An isoleucine in a loop just beyond the end of a helix stood out at this site, a greasy side chain on the edge of a surface rich in lysines. It belonged to the target, a RelE/ParE family toxin of a type II toxin-antitoxin system from an unclassified Flavobacterium, and the binder was a nanobody. Every structure and every effect on binding described here came from prediction rather than measurement.

Target sequence: MRYKSFIENLAKEDLREAVKWYDLQQIGLGKKFLATVKKTINQLKSYPDIAQIRYYEVHTAVMEVYPYLIHYYVDPAIKTIIIIGILHTSRDTSIWDKRK

Starting nanobody: QVQLVESGGGLVQAGGSLRLSCAASERSSSIYYMGWFRQAPGKEREFVAAILWEDGVTDYADSVKGRFTISRDNNKNTISLQMNSLKPEDTAVYYCAAQLDYYVDNIFGEDYHWGQGTQVTVSS

Backbone model:
Amino acid sequence: MRYKSFIENLAKEDLREAVKWYDLQQIGLGKKFLATVKKTINQLKSYPDIAQIRYYEVHTAVMEVYPYLIHYYVDPAIKTIIIIGILHTSRDTSIWDKRK
Amino acid sequence: QVQLVESGGGLVQAGGSLRLSCAASERSSSIYYMGWFRQAPGKEREFVAAILWEDGVTDYADSVKGRFTISRDNNKNTISLQMNSLKPEDTAVYYCAAQLDYYVDNIFGEDYHWGQGTQVTVSS
């Protein structure tokens, strides 16, 4: 069963910042990063529970190639994964308190 | 939705110059960057030049560095491509492309908004 995805506004901001950072290194690298984000989200839509379930529904999915995690929770009632963050792996886990 | 209108293509002799322009129709759109791609007959569409809208940072394909210059006019949502020292291998259809800000667009949508293209032909 394939789920839908929804990207919250703060996660869209995370994505914009990361894409711009890569494009400042070389125009076009942001697009490659974005493609990997899309690939990861599409995998999660097919396998919403593949990443370890944490208390209070927040999962972290590891991206290929890039040192970023996709933070999300699963809403089975509407068959949707909710993306709440796309953050460099060096960020601590306090995001759960601030965004959830 | 943004519409892109190209102009300035034509026929020119080798060593000559042309200036392409592209205007984005939607004033309130959040443009992330704009640029130029080209496609010669029998070849894939290739990157030529781009400019990040907010920062003004530019990038060029190796084949055009030093000969082509991309610039922007913020007041009109317009970019230009000054093409100097043109060679027959620059002959192609040149397409304007725009990438909108992710707050405005769905990230799963089309990668670029494209113009209709303008023909540049460089005779030897």

Numbering ran sequentially along each chain, with no antibody scheme applied. At the start, the binder's CDR2 covered that isoleucine, target Ile27, and offered Glu54 and Asp55 to target Lys20. Tyr32 in CDR1 hydrogen-bonded to target Asp23. CDR3 lay across the helices, with Tyr102 on target Val19 and Leu34, and Phe108 on target Lys38 and Ile41.

The first candidate, Leu52Trp in CDR2, was predicted to be deleterious. The leucine had rested against target Asp23 and Ile27, whereas the tryptophan version could not be placed reliably on the target. A broad, rigid indole may have been hard to fit there.

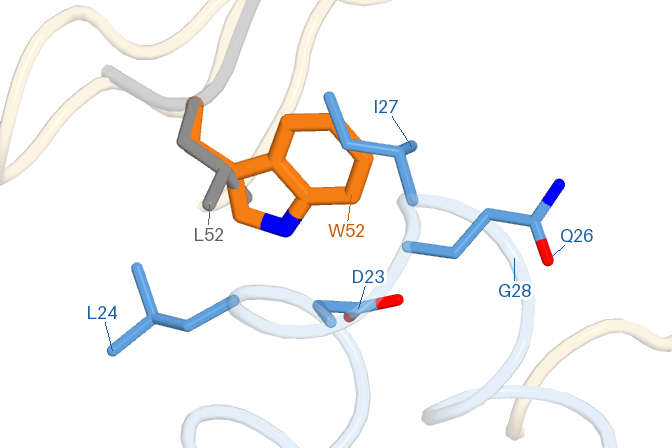
Leu52Trp laid onto the earlier pose near target Asp23, Leu24 and Ile27, with the old side chain gray, the new one orange and target residues blue. In every panel, a dashed line is a polar contact in that particular model; the text goes by what most predictions agree on, which may be fewer bonds.

Tyr103Glu in CDR3 was expected to make a much stronger binder. The tyrosine had lain against target Lys12 and Arg16, yet the glutamate held no consistent contact. Elsewhere, binder Asp101 gained a backbone hydrogen bond to target Arg16 and a salt bridge to Lys20, which binder Asp55 let go, and binder Tyr33 reached target Ile27. Extra negative charge may have suited this basic surface, or the loop may simply have settled better. This became the best design so far.

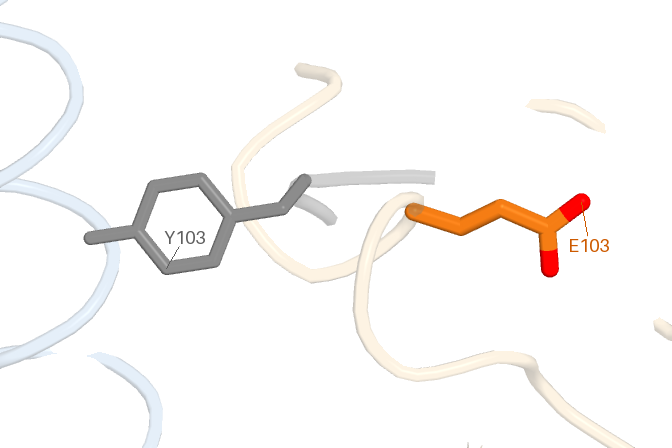
Tyr103Glu, with the old binder laid onto the new pose and no target residue close enough to draw.

Gln99Met+Glu103Tyr, both in CDR3, was predicted to be beneficial and was carried forward. Gln99 had grazed target Lys31, and the methionine only brushed Leu34. The restored tyrosine sat in a new place, on target Val19 and Leu34, a hydrophobic patch well suited to a ring. Binder Glu54 and Asp55 paired with target Lys20 again. Since the sequence now differed from the start only by Gln99Met, the methionine seemed to favor a different arrangement of the loop.

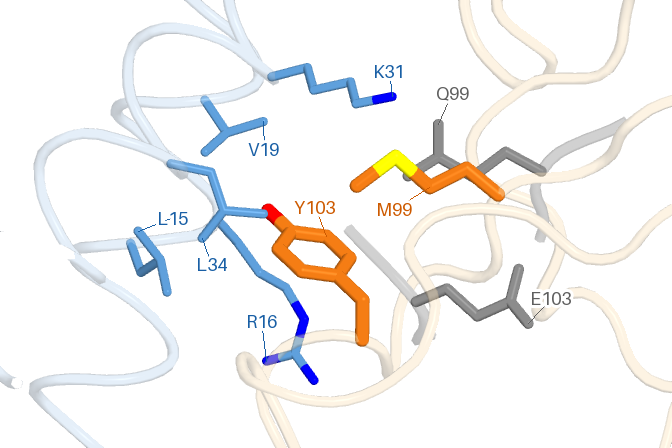
Gln99Met+Glu103Tyr with target Leu15, Val19, Lys31 and Leu34.

Ser28Thr in CDR1 came out neutral in the prediction and was not kept. Neither side chain had any lasting contact with the target, so the added methyl group presumably had nothing to act on.

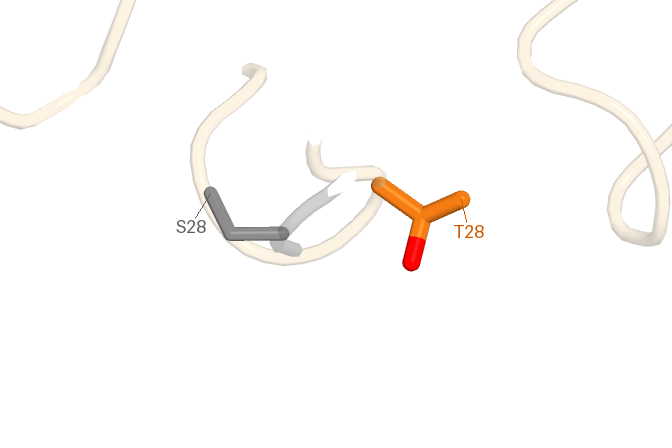
Ser28Thr, with no target residue near enough to be shown.

With Asp59Glu+Phe108Tyr, a much weaker binder was expected. Asp59 in CDR2 had touched target Ile27 and hydrogen-bonded to its backbone, while Phe108 in CDR3 had lain on target Lys38, Ile41 and Asn42. No dependable model of the complex emerged. A longer acid could have overshot its hydrogen bond, or a hydroxyl could have crowded the ring's seat, and the two effects could not be separated.

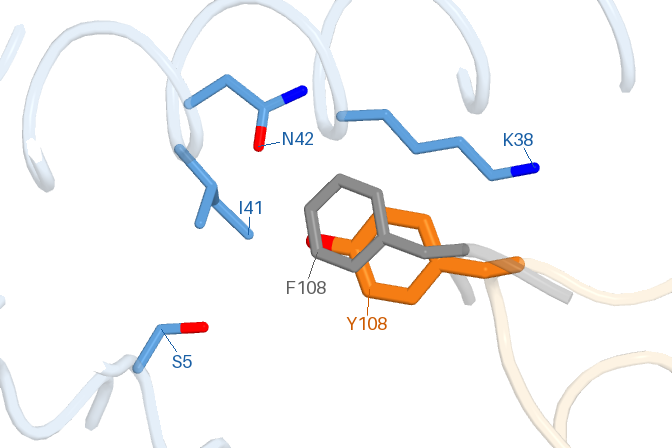
The Phe108Tyr mutation beside target Lys38, Ile41 and Asn42.

Tyr33Pro+Phe108Leu was predicted to be strongly deleterious. Tyr33 in CDR1 had leaned on target Ile27, and Phe108 on Lys38, Ile41 and Asn42, but the mutant found no convincing position on the target. Proline removes a backbone NH and restricts the chain, while leucine offers less flat surface than a ring. Either could have been responsible.

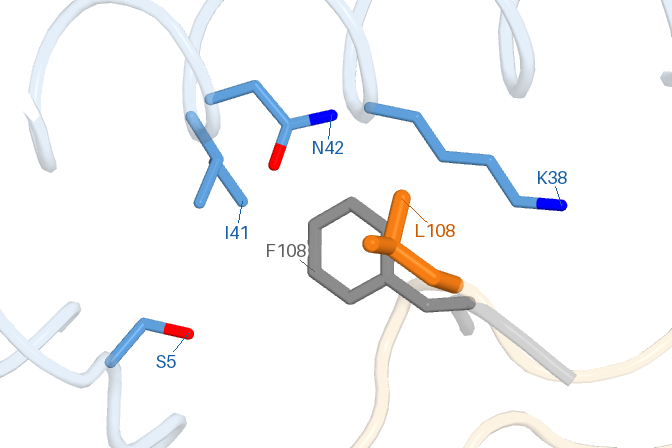
The Phe108Leu mutation beside target Lys38, Ile41 and Asn42.

Tyr102Leu in CDR3 also gave what was expected to be a far weaker binder. By this stage the tyrosine only skimmed target Arg16, and the leucine actually made contact with target Leu15. The contacts did not explain the loss, though the ring may have helped hold the loop in shape.

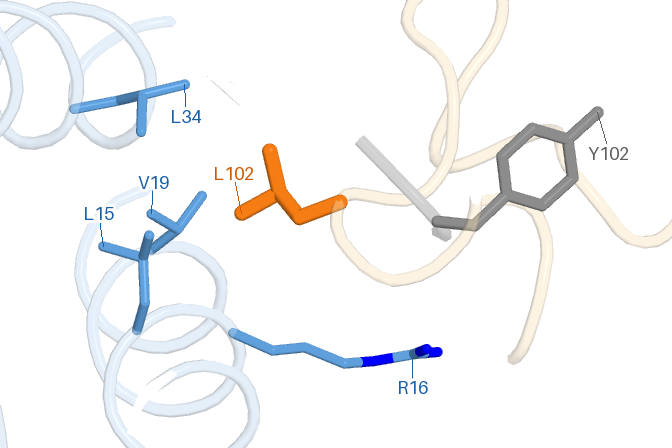
Tyr102Leu with target Leu15, Arg16, Val19 and Leu34.

For Leu52Val+Phe108Tyr, the predicted effect was severely deleterious. Leu52 had covered target Asp23, Leu24 and Ile27, and Phe108 had its usual seat around target Ile41. The new pair left the binding mode uncertain. Valine may have been too short to reach. Phe108Tyr had now appeared in two unfavorable candidates, which raised suspicion without isolating it.

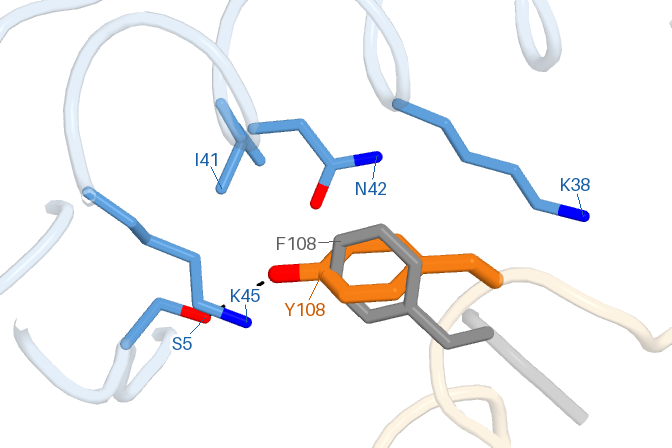
The Phe108Tyr mutation among target Lys38, Ile41, Asn42 and Lys45.

Tyr33Ile in CDR1 was predicted to be beneficial and became the best design so far. The tyrosine had packed against target Ile27, whereas the isoleucine touched Asp23 and Ile27 only lightly. Next door, binder Tyr32 gained a hydrogen bond to the backbone of target Lys20, although binder Tyr112 lost contact with target Lys31. The smaller side chain may have let its neighbor settle closer to the helix.

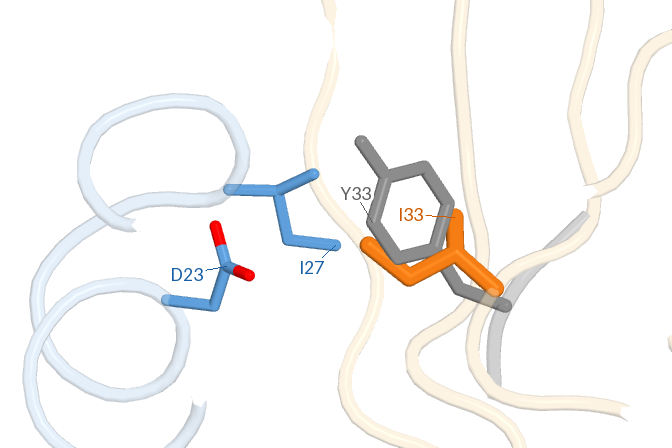
Tyr33Ile next to target Asp23 and Ile27.

Leu52Arg+Asp101Trp left the expected binding about unchanged and was not adopted. In CDR2, the arginine traded leucine's contacts with target Asp23 and Leu24 for a hydrogen bond to the Lys20 backbone. In CDR3, the tryptophan lay against target Arg16 and Lys20, replacing the aspartate's backbone hydrogen bond to Arg16. Binder Val104 gained hydrophobic contacts, while binder Tyr32 and Asp55 lost their polar links to target Lys20. Gains and losses apparently cancelled.

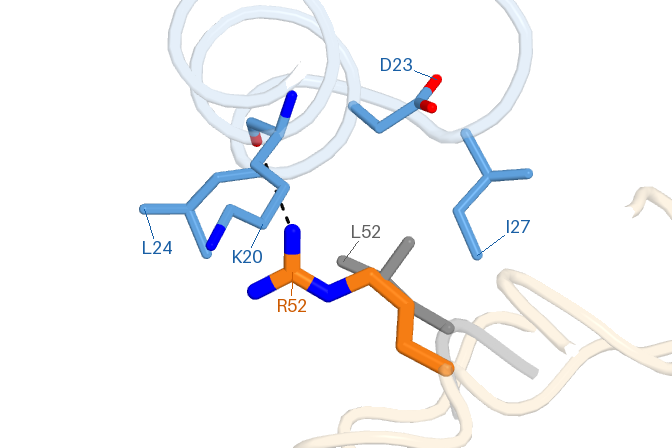
The Leu52Arg mutation with target Lys20, Asp23, Leu24 and Ile27.

Ile51Leu in CDR2 was predicted to be neutral, so the best design so far stood. Both isomers merely grazed target Ile27. Binder Asp101 picked up a salt bridge to target Arg16, and binder Tyr32 lost its hydrogen bonds to the backbone of target Val19 and Lys20, with no evident net effect.

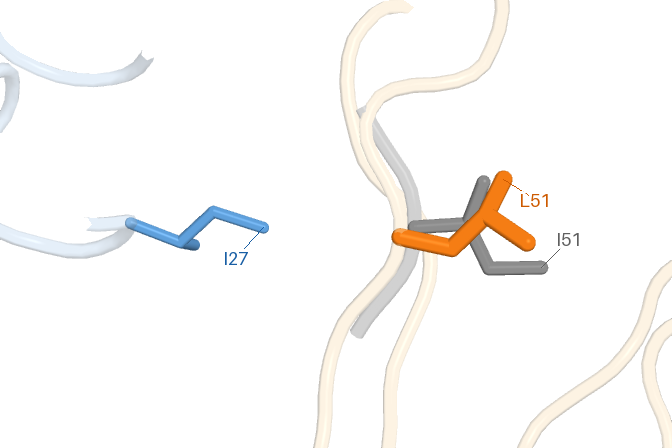
Ile51Leu near target Ile27.

Ile51Ser was likewise neutral in the prediction and was set aside. The small polar serine had the same marginal contact with target Ile27 as the isoleucine, suggesting that this side chain contributed little to the interface. That did not establish that the nanobody would fold equally well.

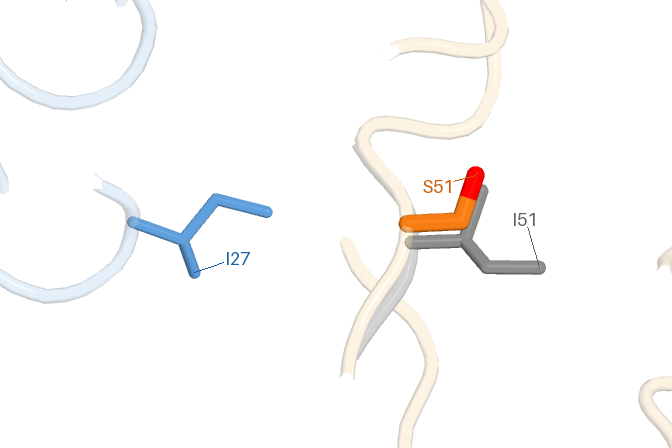
Ile51Ser near target Ile27.

A far weaker binder was expected from Val104Asp in CDR3. The valine had nestled among target Lys12, Leu15 and Arg16, but the aspartate barely reached Lys12, and binder Tyr32 lost its hold on target Lys20. An acid might seem a natural partner for these basic residues. However, lysine and arginine have long hydrocarbon stems, which together with Leu15 probably formed a nonpolar seat.

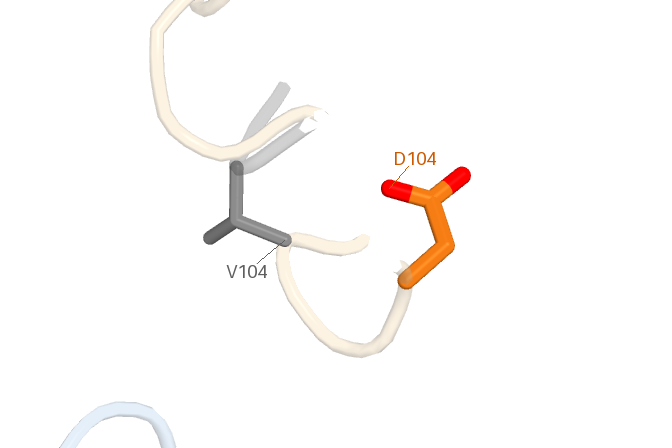
Val104Asp, with the old binder laid onto the new pose and no target residue within drawing range.

Phe108Gln was predicted to be highly deleterious. The ring's contacts with target Lys38, Ile41 and Asn42 dwindled to a faint touch on Lys38. Farther away, binder Tyr32 and Asp59 lost their hydrogen bonds to the target backbone. This single mutation showed that the position mattered in its own right, most likely because a flexible polar amide could not cover Ile41 as the ring had.

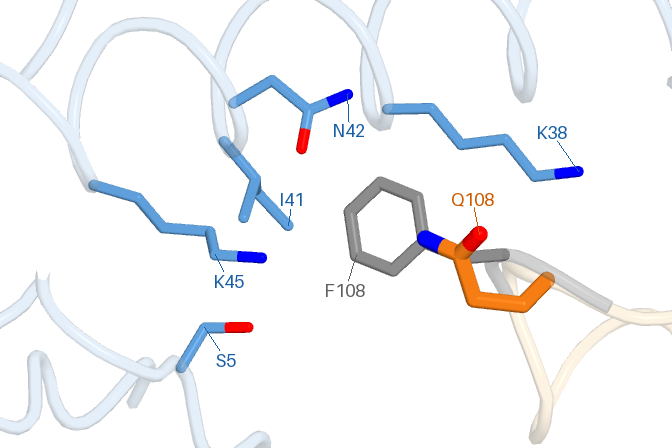
Phe108Gln with target Lys38, Ile41, Asn42 and Lys45.

The CDR3 pair Tyr103Phe+Ile107Val was expected to bind much more weakly. Tyr103 had covered target Leu15, Val19 and Leu34, while the phenylalanine shifted to Lys12, Leu15 and Arg16. Ile107 had spanned target Ile7, Leu34 and Lys38, while the valine scarcely met Lys38. Although both mutations were chemically conservative, both positions came away from Leu34, and neither could be blamed alone.

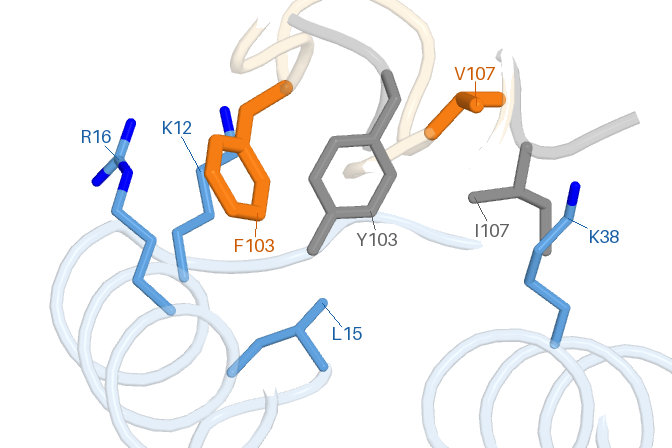
Tyr103Phe+Ile107Val, with the old binder laid onto the new pose, near target Lys12, Leu15, Arg16 and Lys38.

Tyr103Ser had a large deleterious effect in the prediction. Serine kept none of the ring's contacts with target Leu15, Val19 and Leu34. Binder Tyr102 moved onto Val19, but binder Val104 slipped off target Arg16 and binder Ile107 off target Ile7. Replacing Tyr103 with glutamate had helped earlier, when the ring lay on Lys12 and Arg16, so its value seemed to depend on where the loop placed it.

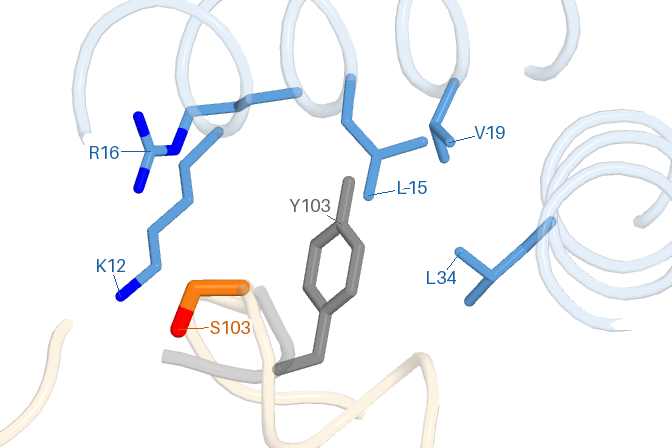
Tyr103Ser with target Leu15, Val19 and Leu34.

Asp101Tyr was expected to yield a much weaker binder. The aspartate's backbone hydrogen bond to target Arg16 gave way to a ring lying on target Val19. Binder Tyr103 lost Leu15 and Val19, and binder Glu54 lost its salt bridge to target Lys20. Tryptophan had been tolerated here alongside Leu52Arg, lying on Arg16 and Lys20, so the trouble was perhaps competition with Tyr103 more than size.

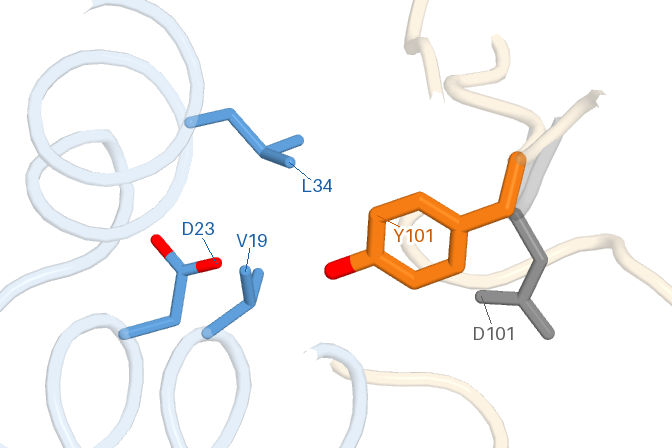
Asp101Tyr, with the old binder laid onto the new pose, near target Val19, Asp23 and Leu34.

The best design overall was Tyr33Ile+Gln99Met, with position 103 back at its original tyrosine. It was predicted to be a much stronger binder than the start, although confidence in its modelled interface was only moderate.

Final nanobody: QVQLVESGGGLVQAGGSLRLSCAASERSSSIYIMGWFRQAPGKEREFVAAILWEDGVTDYADSVKGRFTISRDNNKNTISLQMNSLKPEDTAVYYCAAMLDYYVDNIFGEDYHWGQGTQVTVSS

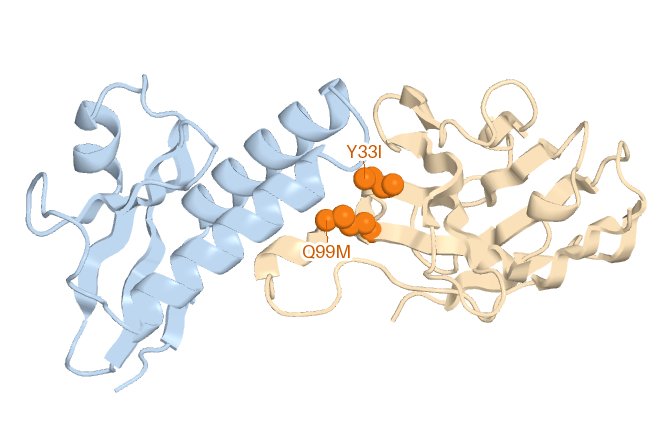
The whole final complex, with the target pale blue, the binder pale orange and the side chains that differ from the start as orange spheres.

For this target, the predictions favored a run of nonpolar CDR3 side chains along the helices. That meant an aromatic ring at 103 over target Leu15, Val19 and Leu34, a small hydrophobe at 104 between Lys12 and Arg16, and phenylalanine at 108 against Lys38 and Ile41. Isoleucine at 107 bridged target Ile7 and Leu34, though it was never changed alone. Met99, Ile33 and Tyr102 were preferred despite little direct contact, possibly because they positioned their neighbors.

Around that core, the favored model paired binder acids with target lysines: Glu54 and Asp55 with Lys20, Asp105 with Lys12, and Asp111 with Lys38. Binder Tyr32 and Leu52 met target Asp23, binder Asp59 held the Ile27 backbone, and positions 28 and 51 were indifferent to the mutations tried. The predictions argued against tryptophan at 52, tyrosine at 101 and leucine at 102. Above all, once the loop was seated, they disfavored polar replacements at 103, 104 and 108, even with the target's positive charges close by.